# An antibody Fv against a helical surface of a cytosolic protein

The starting design was an antibody Fv that sat across a mostly helical surface of its target, a cytosolic protein or one domain of it. All structures and binding changes described here were computed from modelled interfaces, not measured.

Target sequence: MKTLYDVQQLLKKFGIYVYVGKRLWDIELMALELDHLHQSHAIDDQVFIKARLVLTREHHLEEEREKEKSGGEKFGGEKFE

Starting design: VH: QVQLQESGPGLVKPSETLSLTCTVSGFTGGFYSIHWVRQAPGKGLEWLGVINTLGYALYNTPFTSRLTISVDTSKNQFSLKLSSVTAADTAVYYCARGTLFTADHWGQGTLVTVSS VL: EIVLTQSPDFQSVTPKEKVTITCRASQSVSSVLHWYQQKPDQSPKLLIKHATQLLSGIPSRFSGSGSGTDFTLTINSLEAEDAATYYCQQNLMFPWTFGQGTKLEIK

H: and L: mark the binder's heavy and light chains, and residues without a prefix belong to the target. Numbering is sequential along each chain.

H:F31 lay against W25 and E28, while CDR-H2 followed the helix from L29 to Q39. CDR-H3 reached from E28 and A31 across to T56 and H59. The light chain met F48, I49, R52, L53 and D35 through CDR-L3 and made polar contacts with H60 and E63.

## CDR-L1 and the second loop of each chain

Grafting L:V32D onto the starting design left its predicted grip on the target about the same. The CDR-L1 valine had rested on T56, whereas aspartate only grazed L53 and T56. The salt bridge from L:K49 to E63 was among the contacts lost elsewhere, and the contacts do not explain why this cost so little. The starting design was retained.

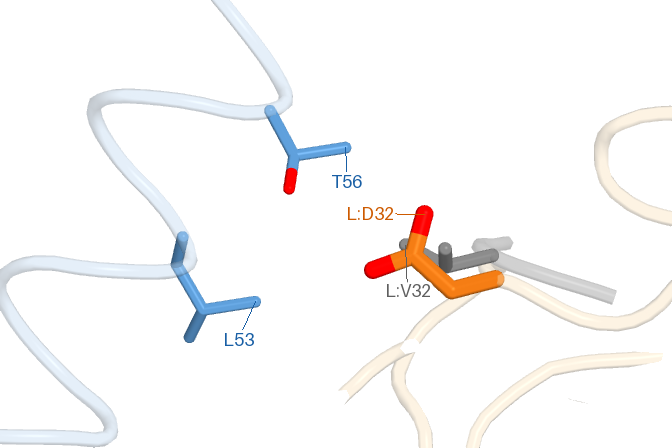
L:V32D beside L53 and T56, with the old side chain in gray, the new one in orange and target residues in blue. Each close-up shows one of several predicted models, with close polar atoms joined by dashes; the text goes by what most predictions agree on, which may be fewer bonds.

H:Y59T amounted to a neutral mutation for predicted binding and was not kept. The CDR-H2 tyrosine had made a backbone hydrogen bond to Q39, and threonine made no lasting contact, which suggests that this bond contributed little.

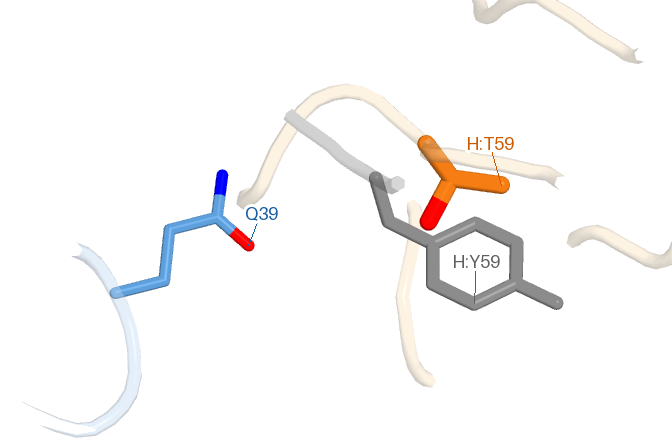
H:Y59T with target residue Q39.

Under H:N52W+L:H50T, modelled binding was worse. Tryptophan packed on L32 where asparagine had only brushed L29 and L32, and threonine gave up the histidine's faint contact with H60 and E63. The pose shifted, and H:L58 came away from D35 and H36. The bulky indole may have displaced CDR-H2, but neither mutation was tested alone.

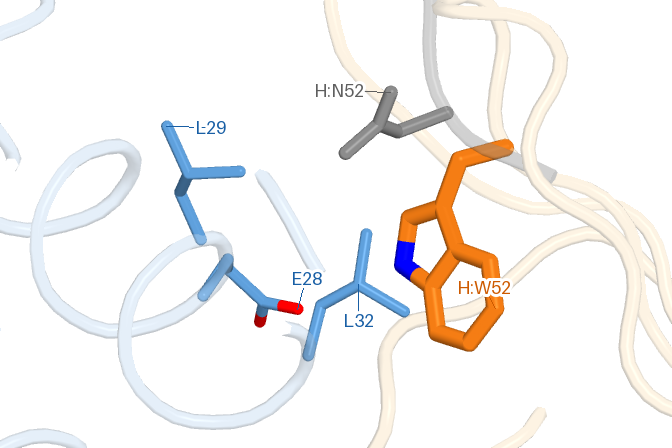
H:N52W with E28, L29 and L32.

## The heavy-chain loops from W25 to Q39

The H:S33K+H:G98P mutant was predicted to lose a great deal of affinity. Neither original residue had touched the target steadily; lysine just reached E28, and proline stayed out of contact. Elsewhere, H:F101 lost H59, L:Q53 lost H60 and L:F94 lost D35. Crowding by lysine or a CDR-H3 backbone constrained by proline could account for these indirect losses.

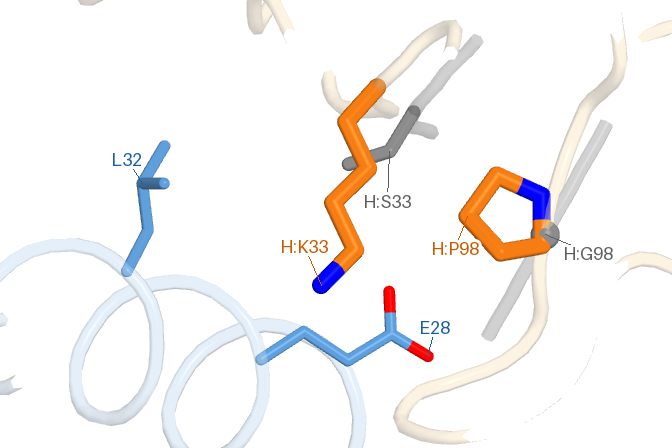
H:S33K+H:G98P with E28 and L32.

For computed binding, H:S33G was inconsequential. Neither serine nor glycine held a contact with the target, so the hydroxyl at this CDR-H1 position appeared dispensable. This did not settle whether lysine or proline had hurt the previous mutant.

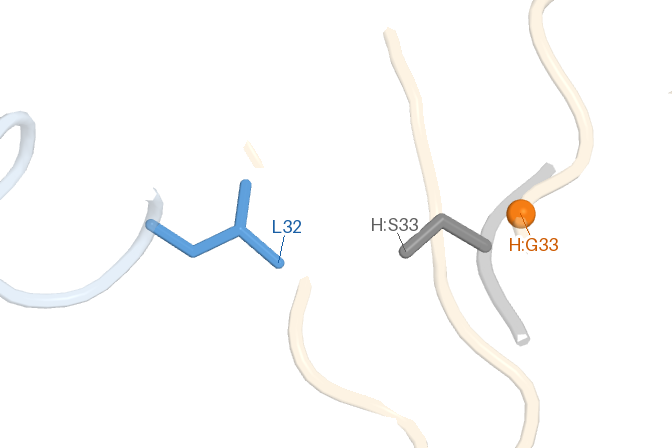
H:S33G with target residue L32.

With H:F31H, the direction of predicted binding was downward. Histidine kept W25 and reached V20 but lost the phenylalanine's packing against E28. The larger, less polar phenyl ring probably suited this patch better, since it could cover both the tryptophan and the aliphatic part of the glutamate.

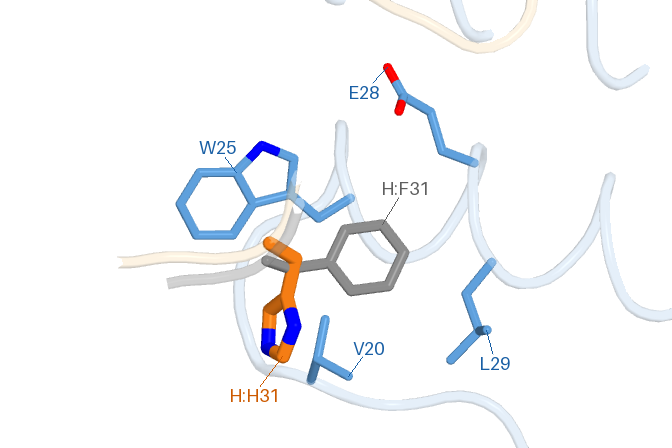
H:F31H with V20, W25, E28 and L29.

Putting H:L58S into the starting design made little difference to its modelled grip. Leucine had covered L32, D35 and H36, whereas serine only skimmed L32, H36 and Q39, and the neighbouring H:Y59 lost its bond to Q39. The leucine's packing apparently mattered less than its footprint suggested. The starting design remained the best design so far.

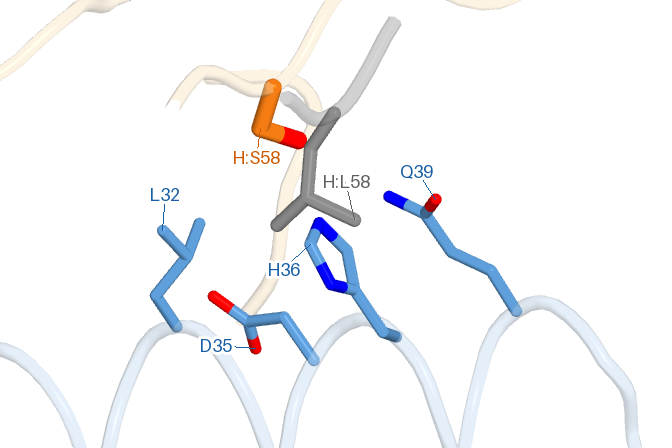
H:L58S with L32, D35, H36 and Q39.

## CDR-H2 and CDR-H3 across the helices

H:Y56R+H:F101Y was an upgrade to predicted binding and became the best design so far. In CDR-H2, arginine exchanged the tyrosine's packing on L29 and E33 for a salt bridge to E33, a good charge match for this acidic helix. In CDR-H3, the new tyrosine kept the ring's packing on T56 and H59 and added hydrogen bonds to the side chain and backbone of T56. L:F94 also gained a backbone hydrogen bond to D35. Either mutation could have supplied the benefit.

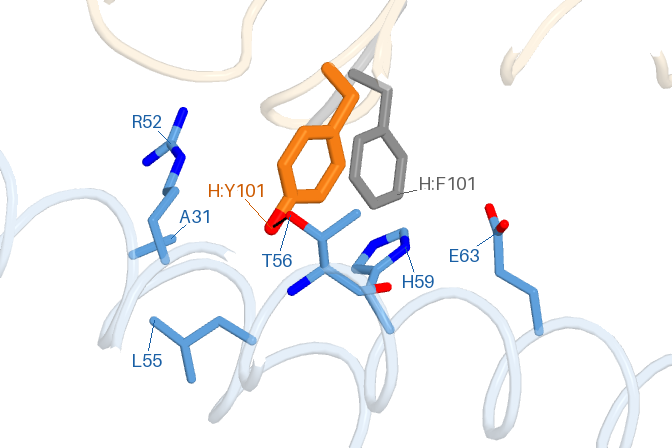
H:F101Y with target residues including R52, T56 and H59.

Under H:A57S+H:Y101F, computed binding was essentially unaffected, and the pair was not kept. Serine made the same backbone hydrogen bond to H36 as alanine. Phenylalanine lost the hydrogen bonds to T56 but packed against R52, T56 and H59. This pointed to H:R56 as the likelier source of the preceding gain, although the accompanying serine prevented a clean comparison.

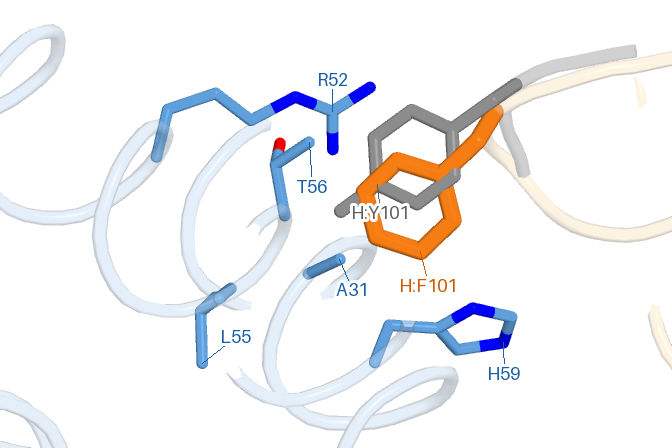
H:Y101F with A31, R52, L55, T56 and H59.

The H:L100Y mutant was predicted to gain affinity, and the mutation was carried forward alongside H:Y56R+H:F101Y. Leucine had lain against A31 and R52. Tyrosine packed along A31, L32 and D35, hydrogen-bonded to D35 and made a backbone hydrogen bond to E28, while the adjacent H:Y101 picked up A31 and R52. The gain belonged to this one mutation, probably because the ring covered a hydrophobic stretch of helix while the hydroxyl reached the carboxylate at its end.

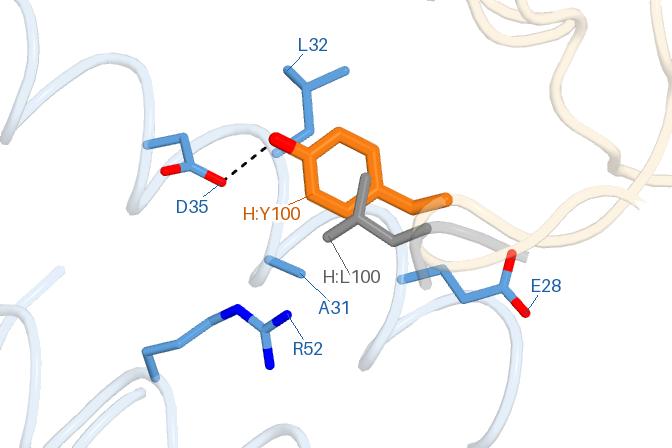
H:L100Y with E28, A31, L32, D35 and R52.

For modelled binding, H:A57Y+L:H50S was of little consequence, and the best design so far stayed as it was. The bond from heavy-chain position 57 to H36 survived again, as would be expected of a backbone contact. In CDR-L2, serine kept only a trace of the histidine's packing on T56, with no evident net cost to the pair.

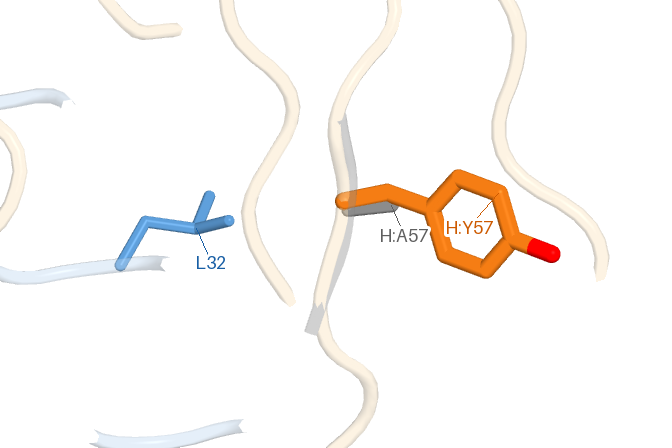
H:A57Y with target residue L32.

With H:Y101G, predicted binding went sharply downward. Glycine retained none of the tyrosine's packing on A31, R52 and H59. Its neighbours suffered too, as H:T99 lost H59 and H:Y100 lost L32. Since phenylalanine had been tolerated here, the ring seemed to be the important feature, perhaps both filling the space between the helices and steadying CDR-H3.

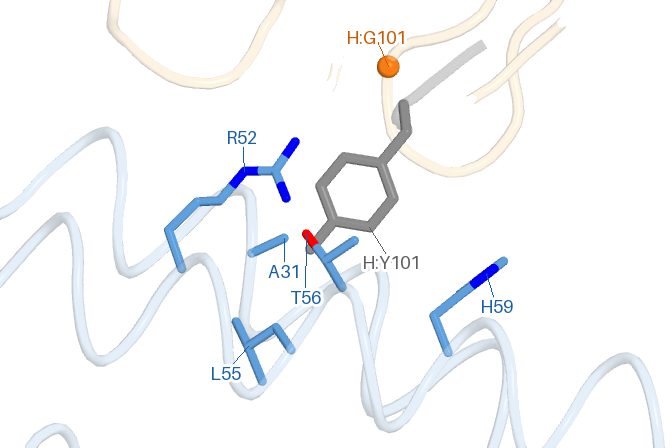
H:Y101G with A31, R52, L55, T56 and H59.

## CDR-H1 and the light-chain loops

Grafting H:F31P+L:V32P onto the best design so far loosened its predicted grip. The heavy-chain proline touched only W25, where phenylalanine had covered V20, W25 and E28. The light-chain proline sat more closely on R52 and L53 than valine had, but L:L92 lost R52. The result for H:F31H made the missing phenyl ring a plausible cause, though either proline could also have strained its loop.

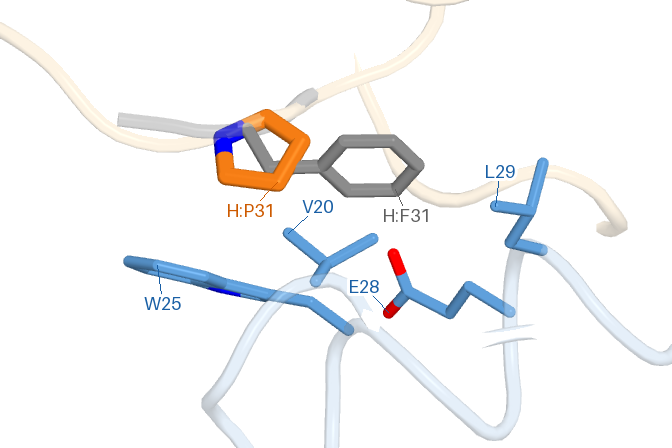
H:F31P with V20, W25, E28 and L29.

L:F94R counted as neutral for computed binding and was not kept. The CDR-L3 phenylalanine had rested on D35 and Q39. Arginine kept Q39, formed a salt bridge with D35 and hydrogen-bonded to H38, while H:L58 lost L32 and H36. That lost packing, or the cost of removing water from the charged groups, may have offset the new polar contacts.

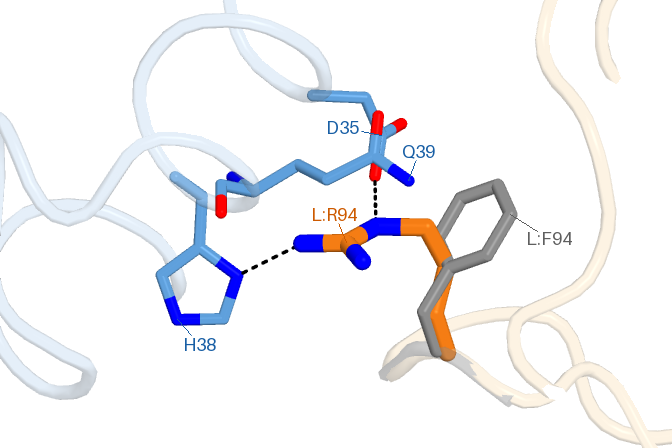
L:F94R with D35, H38 and Q39.

## CDR-H3 and CDR-L3 around E28, D35 and H59

Under H:T99H+H:Y100W, predicted binding was worse. Threonine had packed on E28 and H59, but histidine scarcely reached E28. Tryptophan dropped the tyrosine's hydrogen bonds and lay against E28, A31, L55, T56 and H59. Meanwhile H:Y101 left H59 and hydrogen-bonded to D35 and the backbone of A31 and L32. The adjacent aromatics seemed to have roughly traded places for a poorer fit, although the effect could not be assigned to either mutation.

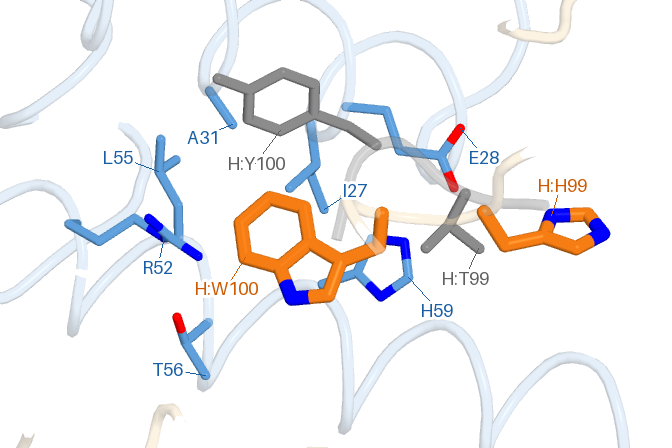
H:T99H+H:Y100W with target residues including E28, A31, L55, T56 and H59.

The H:T99Y+L:F94K mutant was expected to keep about the affinity of the best design so far and was not carried forward. Tyrosine retained the threonine's contacts with E28 and H59 and extended to L24 and E63. Lysine, like arginine before it, paired with D35 and kept Q39. These additions may have been balanced by H:Y101 losing H59 and H:L58 losing L32.

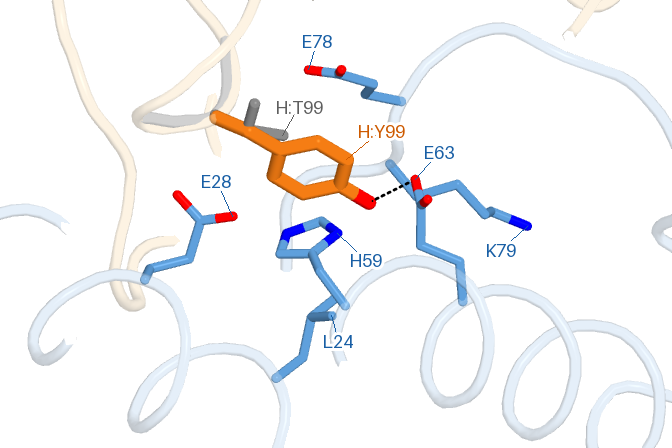
H:T99Y with target residues including L24, E28, H59 and E63.

## The whole interface

The best design overall carried H:Y56R+H:L100Y+H:F101Y. It was predicted to bind far better than the starting design, and its interface was modelled with confidence.

Final design: VH: QVQLQESGPGLVKPSETLSLTCTVSGFTGGFYSIHWVRQAPGKGLEWLGVINTLGRALYNTPFTSRLTISVDTSKNQFSLKLSSVTAADTAVYYCARGTYYTADHWGQGTLVTVSS VL: EIVLTQSPDFQSVTPKEKVTITCRASQSVSSVLHWYQQKPDQSPKLLIKHATQLLSGIPSRFSGSGSGTDFTLTINSLEAEDAATYYCQQNLMFPWTFGQGTKLEIK

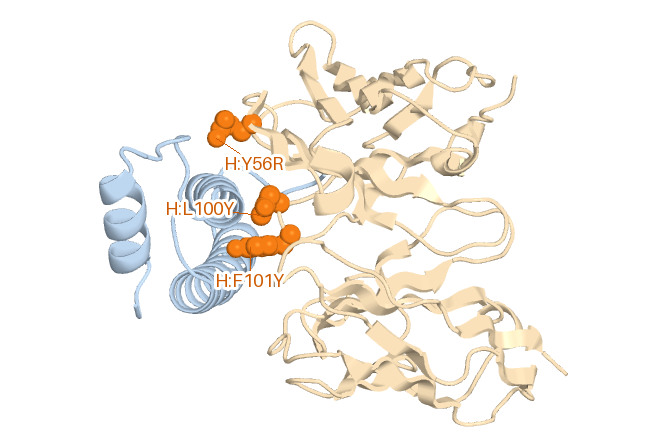
The final complex, with the target in pale blue, the binder in pale orange and the side chains that differ from the start as orange spheres.

The predictions favored an aromatic CDR-H3 spanning the target's helices. H:Y100 suited A31, L32 and D35 by combining packing with a hydrogen bond, and heavy-chain position 101 called for a ring, tyrosine or phenylalanine, against R52 and H59. Around this core, they favored H:F31 over V20, W25 and E28 and, on less direct evidence, the positive charge of H:R56 beside E33.

Heavy-chain positions 57 to 59 tolerated the side chains tried, and a positive charge in place of L:F94 brought no predicted advantage despite pairing with D35. The predictions argued most clearly against stripping the ring from H:Y101 or replacing H:F31 with something smaller or more polar. They also disfavored H:N52W+L:H50T, H:S33K+H:G98P and H:T99H+H:Y100W, each of which added bulk or rigidity to the heavy-chain loops and disturbed contacts made by other residues.